Q: What surface of the target does this binder cover?

A: It covers a stretch of bacterial adenine phosphoribosyltransferase running from an exposed strand and its neighbouring loop, across a charged pocket, to a hydrophobic patch on a helix. The binder is a 66-residue minibinder that meets it with three strands, their loops and a helix.

Q: Here is the target sequence: MDPRVDLIRSRIRDVADFPKPGILFRDITPLLSDGVAFRTAIDLLAEQARPLAPEVIVGIESRGFLFGAPLATALGIGFVPVRKPGKLPHATTREEYDLEYGTDAVEMHSDALSHGTRVLVVDDVIATGGTARATCKLVKRLGGEIVGAAFLIELTFLDGGAKLAPIPTIALVRY

And here is the starting binder: MFAEVYSKDGKLLLVAYWRADSNEFKTRKYNEVPKYKRPFTEEDEAFADEAIEAFLKMYEEEKAAQ

A model of the two together, with the target as the first chain:
């Protein structure tokens, strides 16, 4: 039992019986506002990511920025955002993907990566894996090499890790 | 935002996740997963559907506020 994971999990708020009895919400905002717990999460992500030798963090808008940018700083490497279409100024490359209810897309700057750049994809939660998979496809189209994906939380019941296989997946807290 | 929904007797019925800024909304019921598949009572099914509707409303409200 890693006491660092216990600290992180303790700052994920359980909101029981809202809006109805039998429903349990989980909320990460207390983690973000606790400087000790937040730093602990970033340090633990960095520790687990270091063996993958990433050269760039690619963070997924917007909550992936909250973990990806500090992680990049902790590792001493650069950060590249992936955003919804129309949010980035300058030439972009776009990847479209299906949702259960329609479609969506992600973009990154076409010049963001050099060929062979080792990329770690970062978001706050992996659920279905759709956004993360689309981001991985986008990175590969720009010549990057996906060395892993890192998340604060994995929702294992939604099986998003399968969409990313065989890419190594880091998650600090699993539900 | 993610949520778990439980029956009155404590069985996990579904997991829901949504993020309006990425247009992501996903639910998955336990009776729809071969590995975890077990029958729902009519009451469980009705409650699961009711919960999904509430989550969809919350998701749509979050999208409208962007």
């Amino acid at each position: 039992m890693d006491p660092r994971v216990d600290l992180i999990r303790s700052r994920i708020r359980d909101v029981a019986d809202f809006p109805k009895p039998g429903i349990l919400f989980r909320d990460i905002t207390p983690l973000l506002s606790d400087g000790v717990a937040f730093r602990t999460a970033i340090d633990l992500l960095a520790e687990q990511a270091r063996p993958l030798a990433p050269e760039v963090i690619v963070g997924i808008e917007s909550r992936g920025f909250l973990f990806g940018a500090p992680l990049a700083t902790a590792l001493g490497i650069g950060f590249v955002p992936v955003r919804k279409p129309g949010k980035l100024p300058h030439a972009t490359t776009r990847e479209e993907y299906d949702l259960e209810y329609g479609t969506d897309a992600v973009e990154m700057h076409s010049d963001a990566l050099s060929h062979g750049t080792r990329v770690l994809v970062v978001d706050d939660v992996i659920a279905t894996g759709g956004t993360a998979r689309a981001t991985c496809k986008l990175v590969k189209r720009l010549g990057g090499e996906i060395v892993g994906a890192a998340f604060l939380i994995e929702l294992t019941f939604l099986d998003g890790g399968a969409k990313l296989a065989p890419i190594p997946t880091i998650a600090l807290v699993r539900y | 935002m993610f949520a778990e929904v439980y029956s009155k007797d404590g069985k996990l019925l579904l997991v829901a996740y949504w993020r309006a800024d990425s247009n992501e909304f996903k639910t998955r019921k336990y009776n729809e997963v071969p590995k975890y598949k077990r029958p729902f009572t009519e009451e469980d099914e009705a409650f699961a559907d009711e919960a999904i509707e509430a989550f969809l409303k919350m998701y749509e409200e979050e999208k409208a506020a962007q």

What kind of evidence tells us how its variants fare?

A: Every structure and binding outcome here comes from prediction, and none from measurement. Each step alters the current lead, the best design so far, and is compared with it.

Q: What happens with the binder substitutions E24T and T27Y?

A: On the binder's third strand, E24 hydrogen-bonds to target T131, while T27 grazes target E100. Predicted affinity is about unchanged, so the starting design stays. The new threonine only brushes target T131, and the tyrosine skims target E100 and L158. That suggests the hydrogen bond is dispensable here.

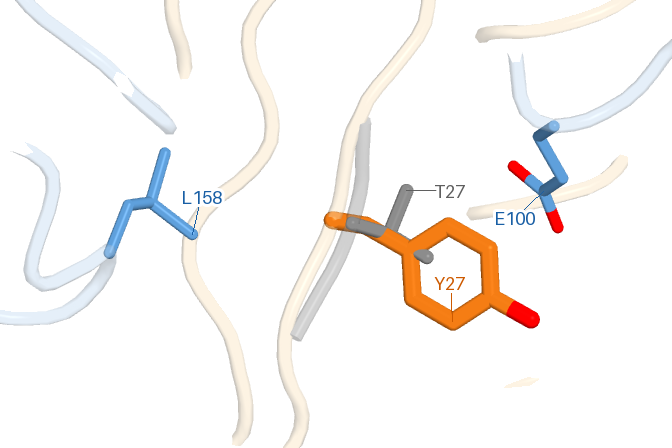
Binder T27Y beside target E100 and L158, with the old side chain gray, the new one orange and target residues blue. Each close-up shows one of several predicted models, with close polar atoms joined by dashes; the text follows the consensus of the predictions, so the two can differ.

Q: And Y6Q with Y30Q?

A: Binder Y6 pairs its backbone with target G22, and Y30, in a loop, rests on target F157. No real change in affinity is expected, and neither is kept. The glutamines preserve both contacts, and a backbone bond plausibly cares little about the side chain.

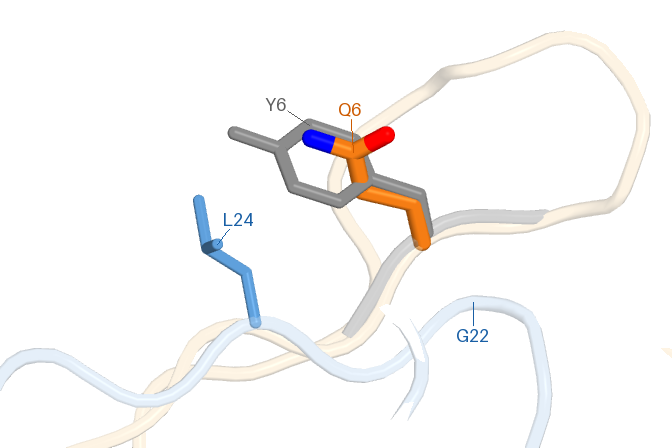
Binder Y6Q with target G22 and L24.

Q: How about D21K and V33M?

A: Both are in binder loops. D21 hydrogen-bonds to target S62 and, through its backbone, target K84; V33 leans on target F157. The pair is expected to reduce affinity and is dropped. The binder cannot be placed reliably, so there are no new contacts to interpret, though lysine may be unwelcome near target K84.

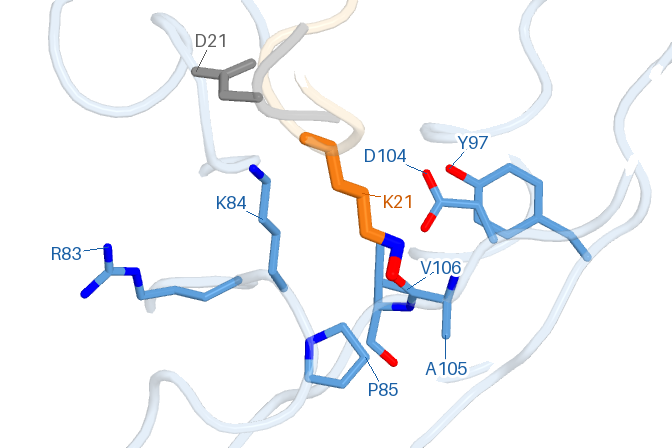
Binder D21K amid target R83, K84, Y97 and D104.

Q: What do Y30A and A54I do?

A: Binder Y30 lies against target F157, while A54, on the binder's helix, scarcely reaches target P19. The result is a large predicted gain, and this becomes the current lead. I54 settles against target P19 and K20, A30 only grazes target F157, and binder L12 now meets that ring. Better filling of the space beside the target loop is a likely reason, but neither substitution is tried alone.

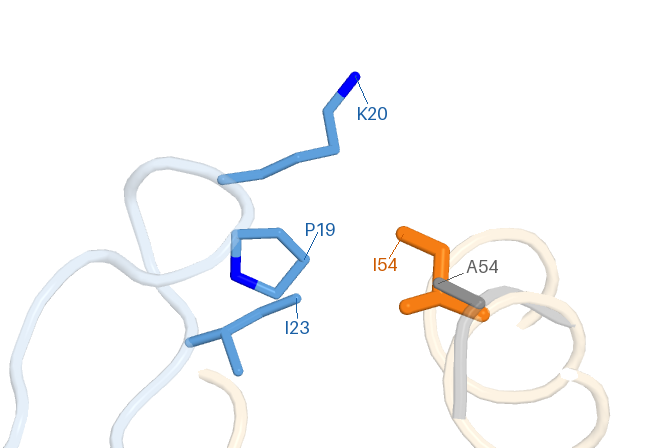
Binder A54I with target P19, K20 and I23.

Q: What about V33W and M58W?

A: Binder V33 touches target F157, and M58, on the helix, touches target P19 and F25. This step brings a predicted loss and is set aside. The tryptophans keep those partners and W58 adds target F18, but binder Y36 leaves target F157. The bulky rings may crowd their neighbours.

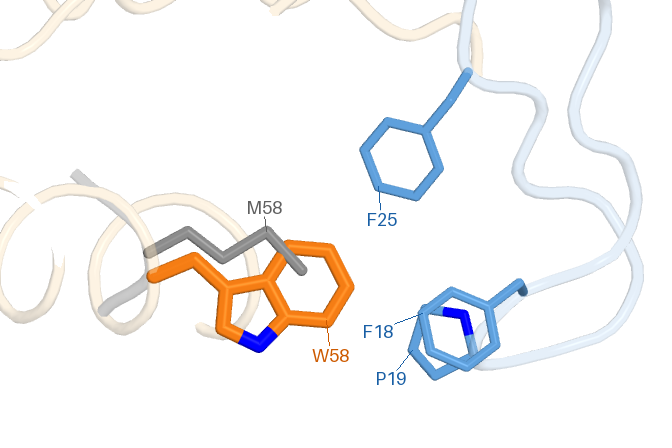
Binder M58W with target F18, P19 and F25.

Q: And Y17F alone?

A: Y17, on the binder's second strand, nestles against target V125, A127 and L155. Predicted affinity holds level, and tyrosine stays. Phenylalanine reaches the same hydrophobic residues, which suggests that the ring matters more than its hydroxyl.

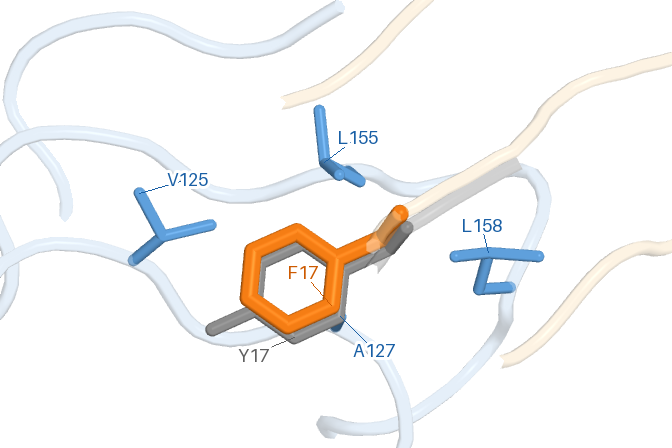
Binder Y17F with target V125, A127, L155 and L158.

Q: What does K26T do?

A: K26, on the binder's third strand, lies against target T128. The substitution is expected to enhance affinity and joins Y30A and A54I in the current lead. Threonine keeps that contact, while binder N23 rearranges its hydrogen bonding to target D104 and reaches the backbone of target T103. A short, beta-branched residue may steady the strand, although the contacts offer no clear explanation.

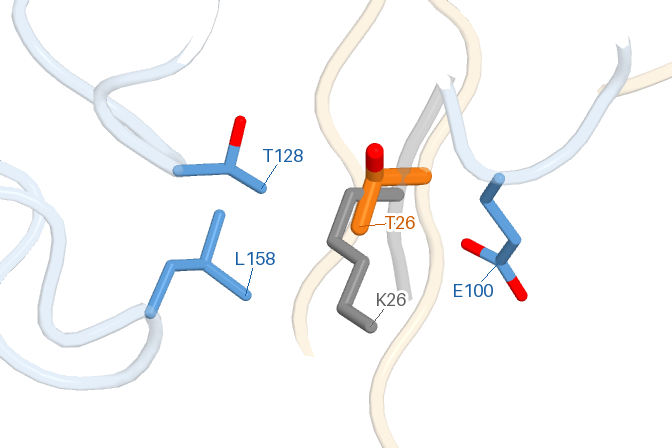
Binder K26T with target E100, T128 and L158.

Q: How does W18E with T26H fare?

A: Binder W18, on the second strand, sits against target F25, and T26 against target T128. A large loss is predicted, so both stay as they are. The binder shifts: E18 merely brushes target R63, H26 meets target L99, and binder R19 loses its salt bridge to target D123. Trading an aromatic contact for a charge may unseat the sheet, though the histidine could contribute.

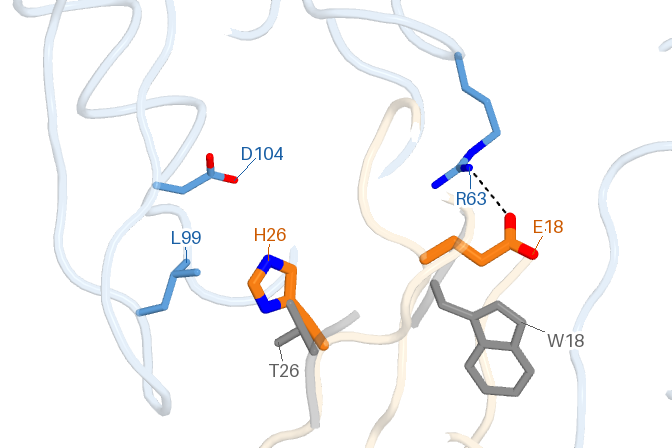
Binder W18E and T26H with target R63, L99 and D104, the old binder laid onto the new pose.

Q: What about F55Y?

A: F55 extends from the binder's helix onto target I23 and F25. This substitution is expected to reduce affinity sharply and is not kept. Tyrosine touches the same residues, and binder N23 reverts to its earlier hydrogen bonding, which hardly explains so large an effect. The added hydroxyl probably pays a price for sitting in a hydrophobic spot without a partner.

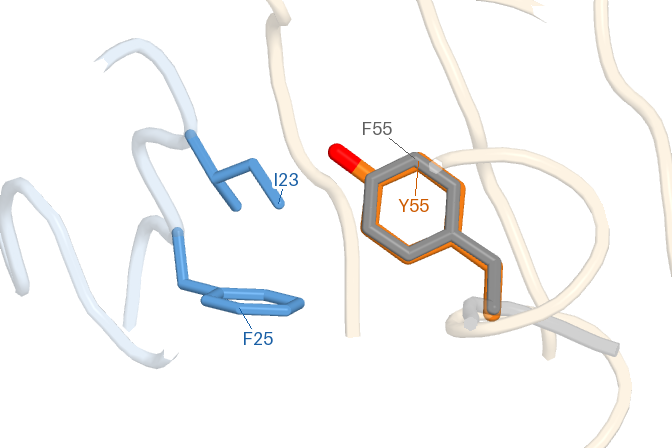
Binder F55Y with target I23 and F25.

Q: And Y17P?

A: The binder's Y17 ring covers target V125, A127 and L155. The predicted loss is large, and the current lead stands. Proline touches target A127, L155 and L158 but no longer V125. It lacks both the aromatic ring and a backbone NH, so it likely weakens the packing and the strand together.

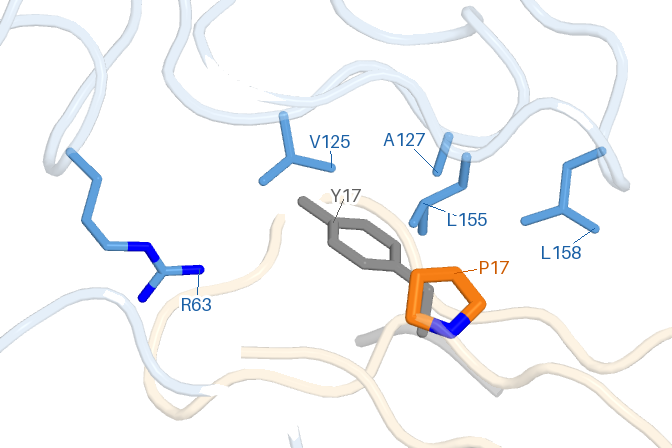
Binder Y17P with target R63, V125, A127, L155 and L158.

Q: What if F2E accompanies F55Y?

A: F2, on the binder's first strand, pairs its backbone with target R26 and contacts target R26, I153, L155 and Y175. Binder F55 meets target I23 and F25. Together the substitutions are expected to reduce affinity greatly, and are discarded. E2 gains a salt bridge to target R26 but gives up I153 and Y175, while Y55 keeps its partners. F55Y alone already gives a large predicted loss, so the effect of F2E is unclear.

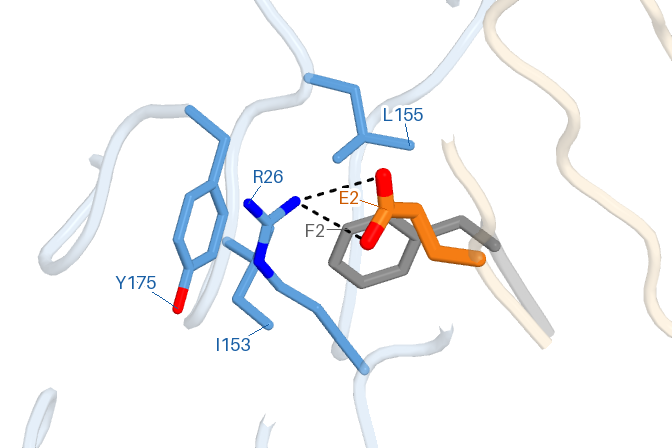
Binder F2E with target R26, I153, L155 and Y175.

Q: How do Y17V and R28F turn out?

A: Binder Y17 rests on target V125, A127 and L155, and R28, on the third strand, lies along target F157 and L158. A large predicted loss rules the pair out. Valine scarcely reaches target A127 and L155, and F28 contacts target T128 and L158, leaving F157. Valine suits strands but seems too small for this patch, though R28F may share the blame.

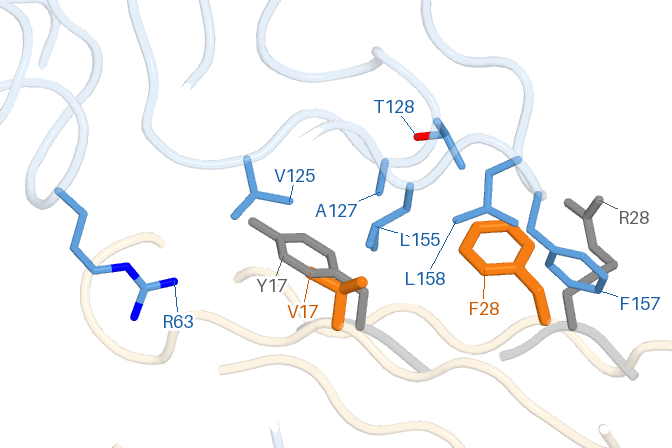
Binder Y17V and R28F with target V125, A127, T128, L155, F157 and L158.

Q: And V5L with E50W?

A: Binder V5, on the first strand, touches target I23, and E50, on the helix, forms a salt bridge with target K20. This step is expected to reduce affinity and is not carried forward. L5 adds target G22, W50 touches target K20 without pairing charges, and binder F55 loses target F25. Either the missing salt bridge or disturbed helix packing could be responsible.

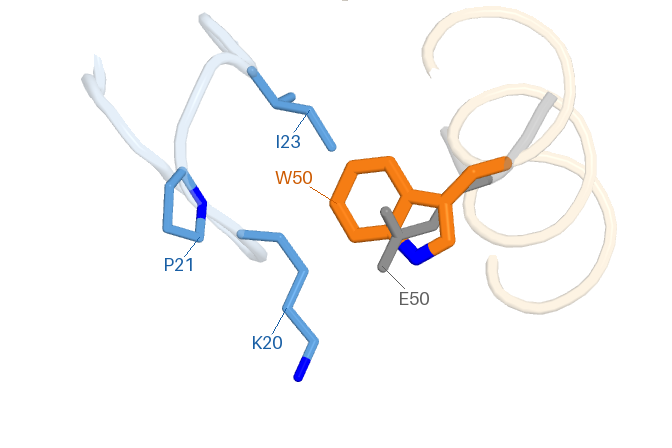
Binder E50W with target K20, P21 and I23.

Q: What about S22H and Y36K?

A: Both sit in binder loops, S22 lightly touching target K84 and D104, and Y36 resting on target F157. Predicted affinity is much the same, so the current lead remains. H22 hydrogen-bonds to the backbone of target E61 and leans on target K84, while K36 still meets target F157. Binder D21 loses its bonds to target S62, so the changes may cancel.

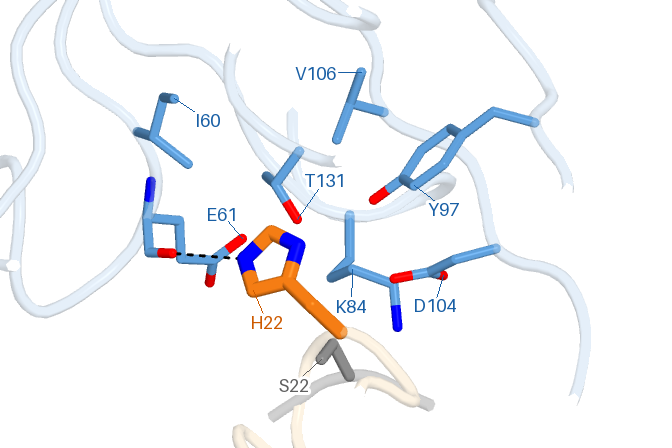
Binder S22H with target E61, K84 and D104.

Q: And M1L with S22K?

A: Binder M1 lies on target F25, and S22 skims target K84 and D104. The outcome is a predicted loss, and neither is kept. L1 retains its contact, and K22 forms a salt bridge with target D123 and touches target T131. However, binder D21 and N23 lose hydrogen bonds, so fitting lysine in may strain the loop; a cost from M1L is also possible.

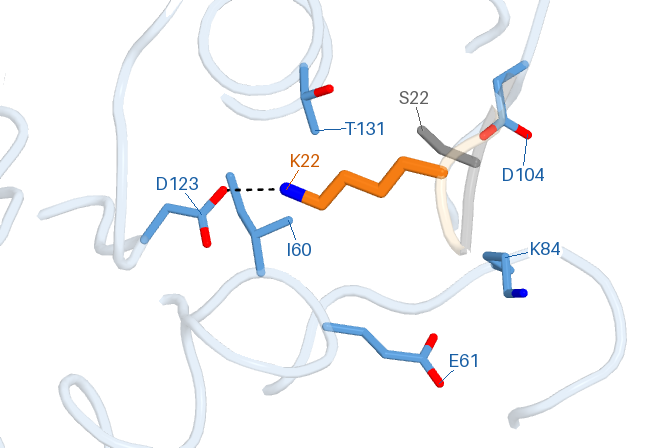
Binder S22K with target E61, K84, D123 and T131.

Q: What does V33M do by itself?

A: Binder V33 sits against target F157. Affinity is expected to stay about level, and valine remains. Methionine makes the same contact. This points to D21K as the likelier cause of the earlier predicted loss with V33M, although the current lead has changed since then.

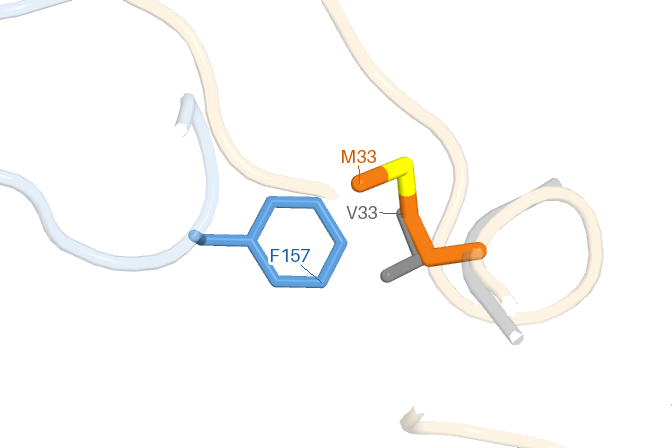
Binder V33M with target F157.

Q: How about E4V and V33L?

A: Binder E4, on the first strand, pairs its backbone with target L24 and forms a salt bridge with target R26; V33 touches target F157. A loss is predicted, so the pair is dropped. V4 keeps the backbone bond and leans on target L24, and L33 still meets target F157. Since binder position 33 tolerates methionine, the missing salt bridge is the more plausible cause.

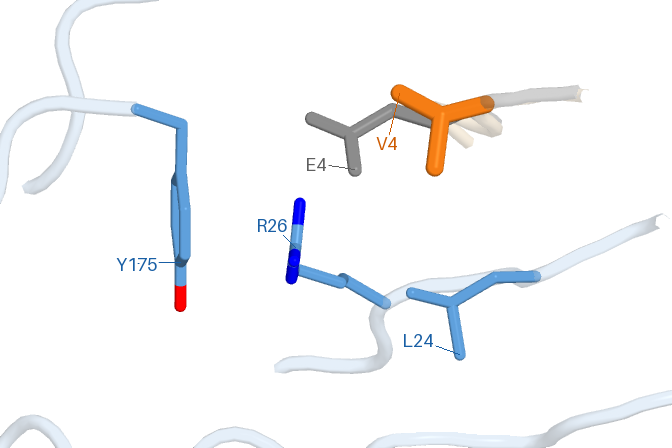
Binder E4V with target L24, R26 and Y175.

Q: And F2I with S22H?

A: Binder F2 contacts target R26, I153, L155 and Y175, while S22 grazes target K84 and D104. The pair is expected to enhance affinity and enters the current lead. I2 keeps the backbone pairing with target R26 and trades target Y175 for V125. H22 again engages target E61 and K84. Isoleucine may suit both the strand and the hydrophobic patch. S22H brings no predicted gain alongside Y36K, which hints at F2I, but neither is isolated.

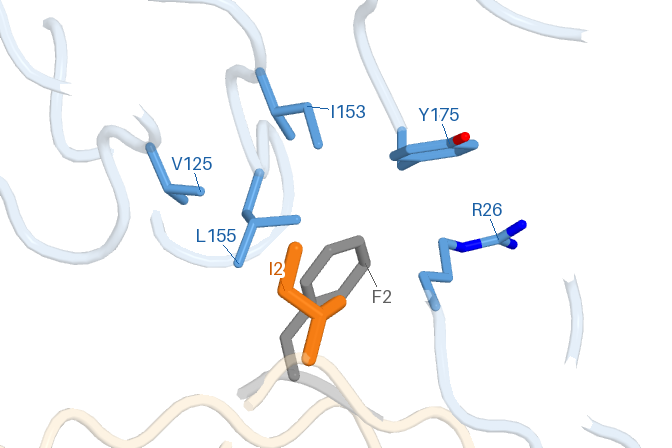
Binder F2I with target R26, V125, I153, L155 and Y175.

Q: Which design is best overall?

A: The one carrying F2I, S22H, K26T, Y30A and A54I, with a confidently modelled interface and a large predicted gain over the start. Its sequence is: MIAEVYSKDGKLLLVAYWRADHNEFTTRKANEVPKYKRPFTEEDEAFADEAIEIFLKMYEEEKAAQ

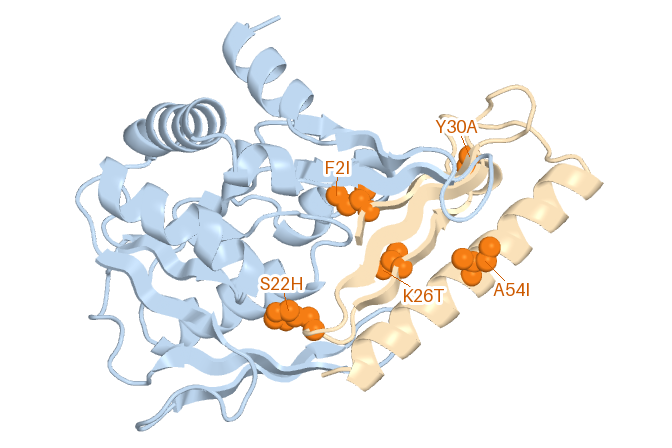
The whole final complex, target pale blue and binder pale orange, with side chains that differ from the start as orange spheres.

Q: So what does this target want from a binder?

A: The predictions favor a first strand that pairs its backbone with target G22, L24 and R26, flanked by well-fitted hydrophobic side chains. The clearest preferences on the binder are an aromatic ring at 17 against target V125, A127 and L155, phenylalanine at 55 against target I23 and F25, and threonine over lysine at 26.

Paired substitutions give less certain support to isoleucine at binder positions 2 and 54, tryptophan at 18, arginine at 28, and aspartate and histidine at 21 and 22. They also favor acidic residues at binder 4 and 50, facing target R26 and K20. Binder positions 30, 33 and 36, around target F157, appear more forgiving.

The predictions argue against a hydroxyl at binder 55 or proline at 17 and, more tentatively, against valine at 17, a charge at 18, lysine at 21 or 22, and tryptophans at 33 and 58 together.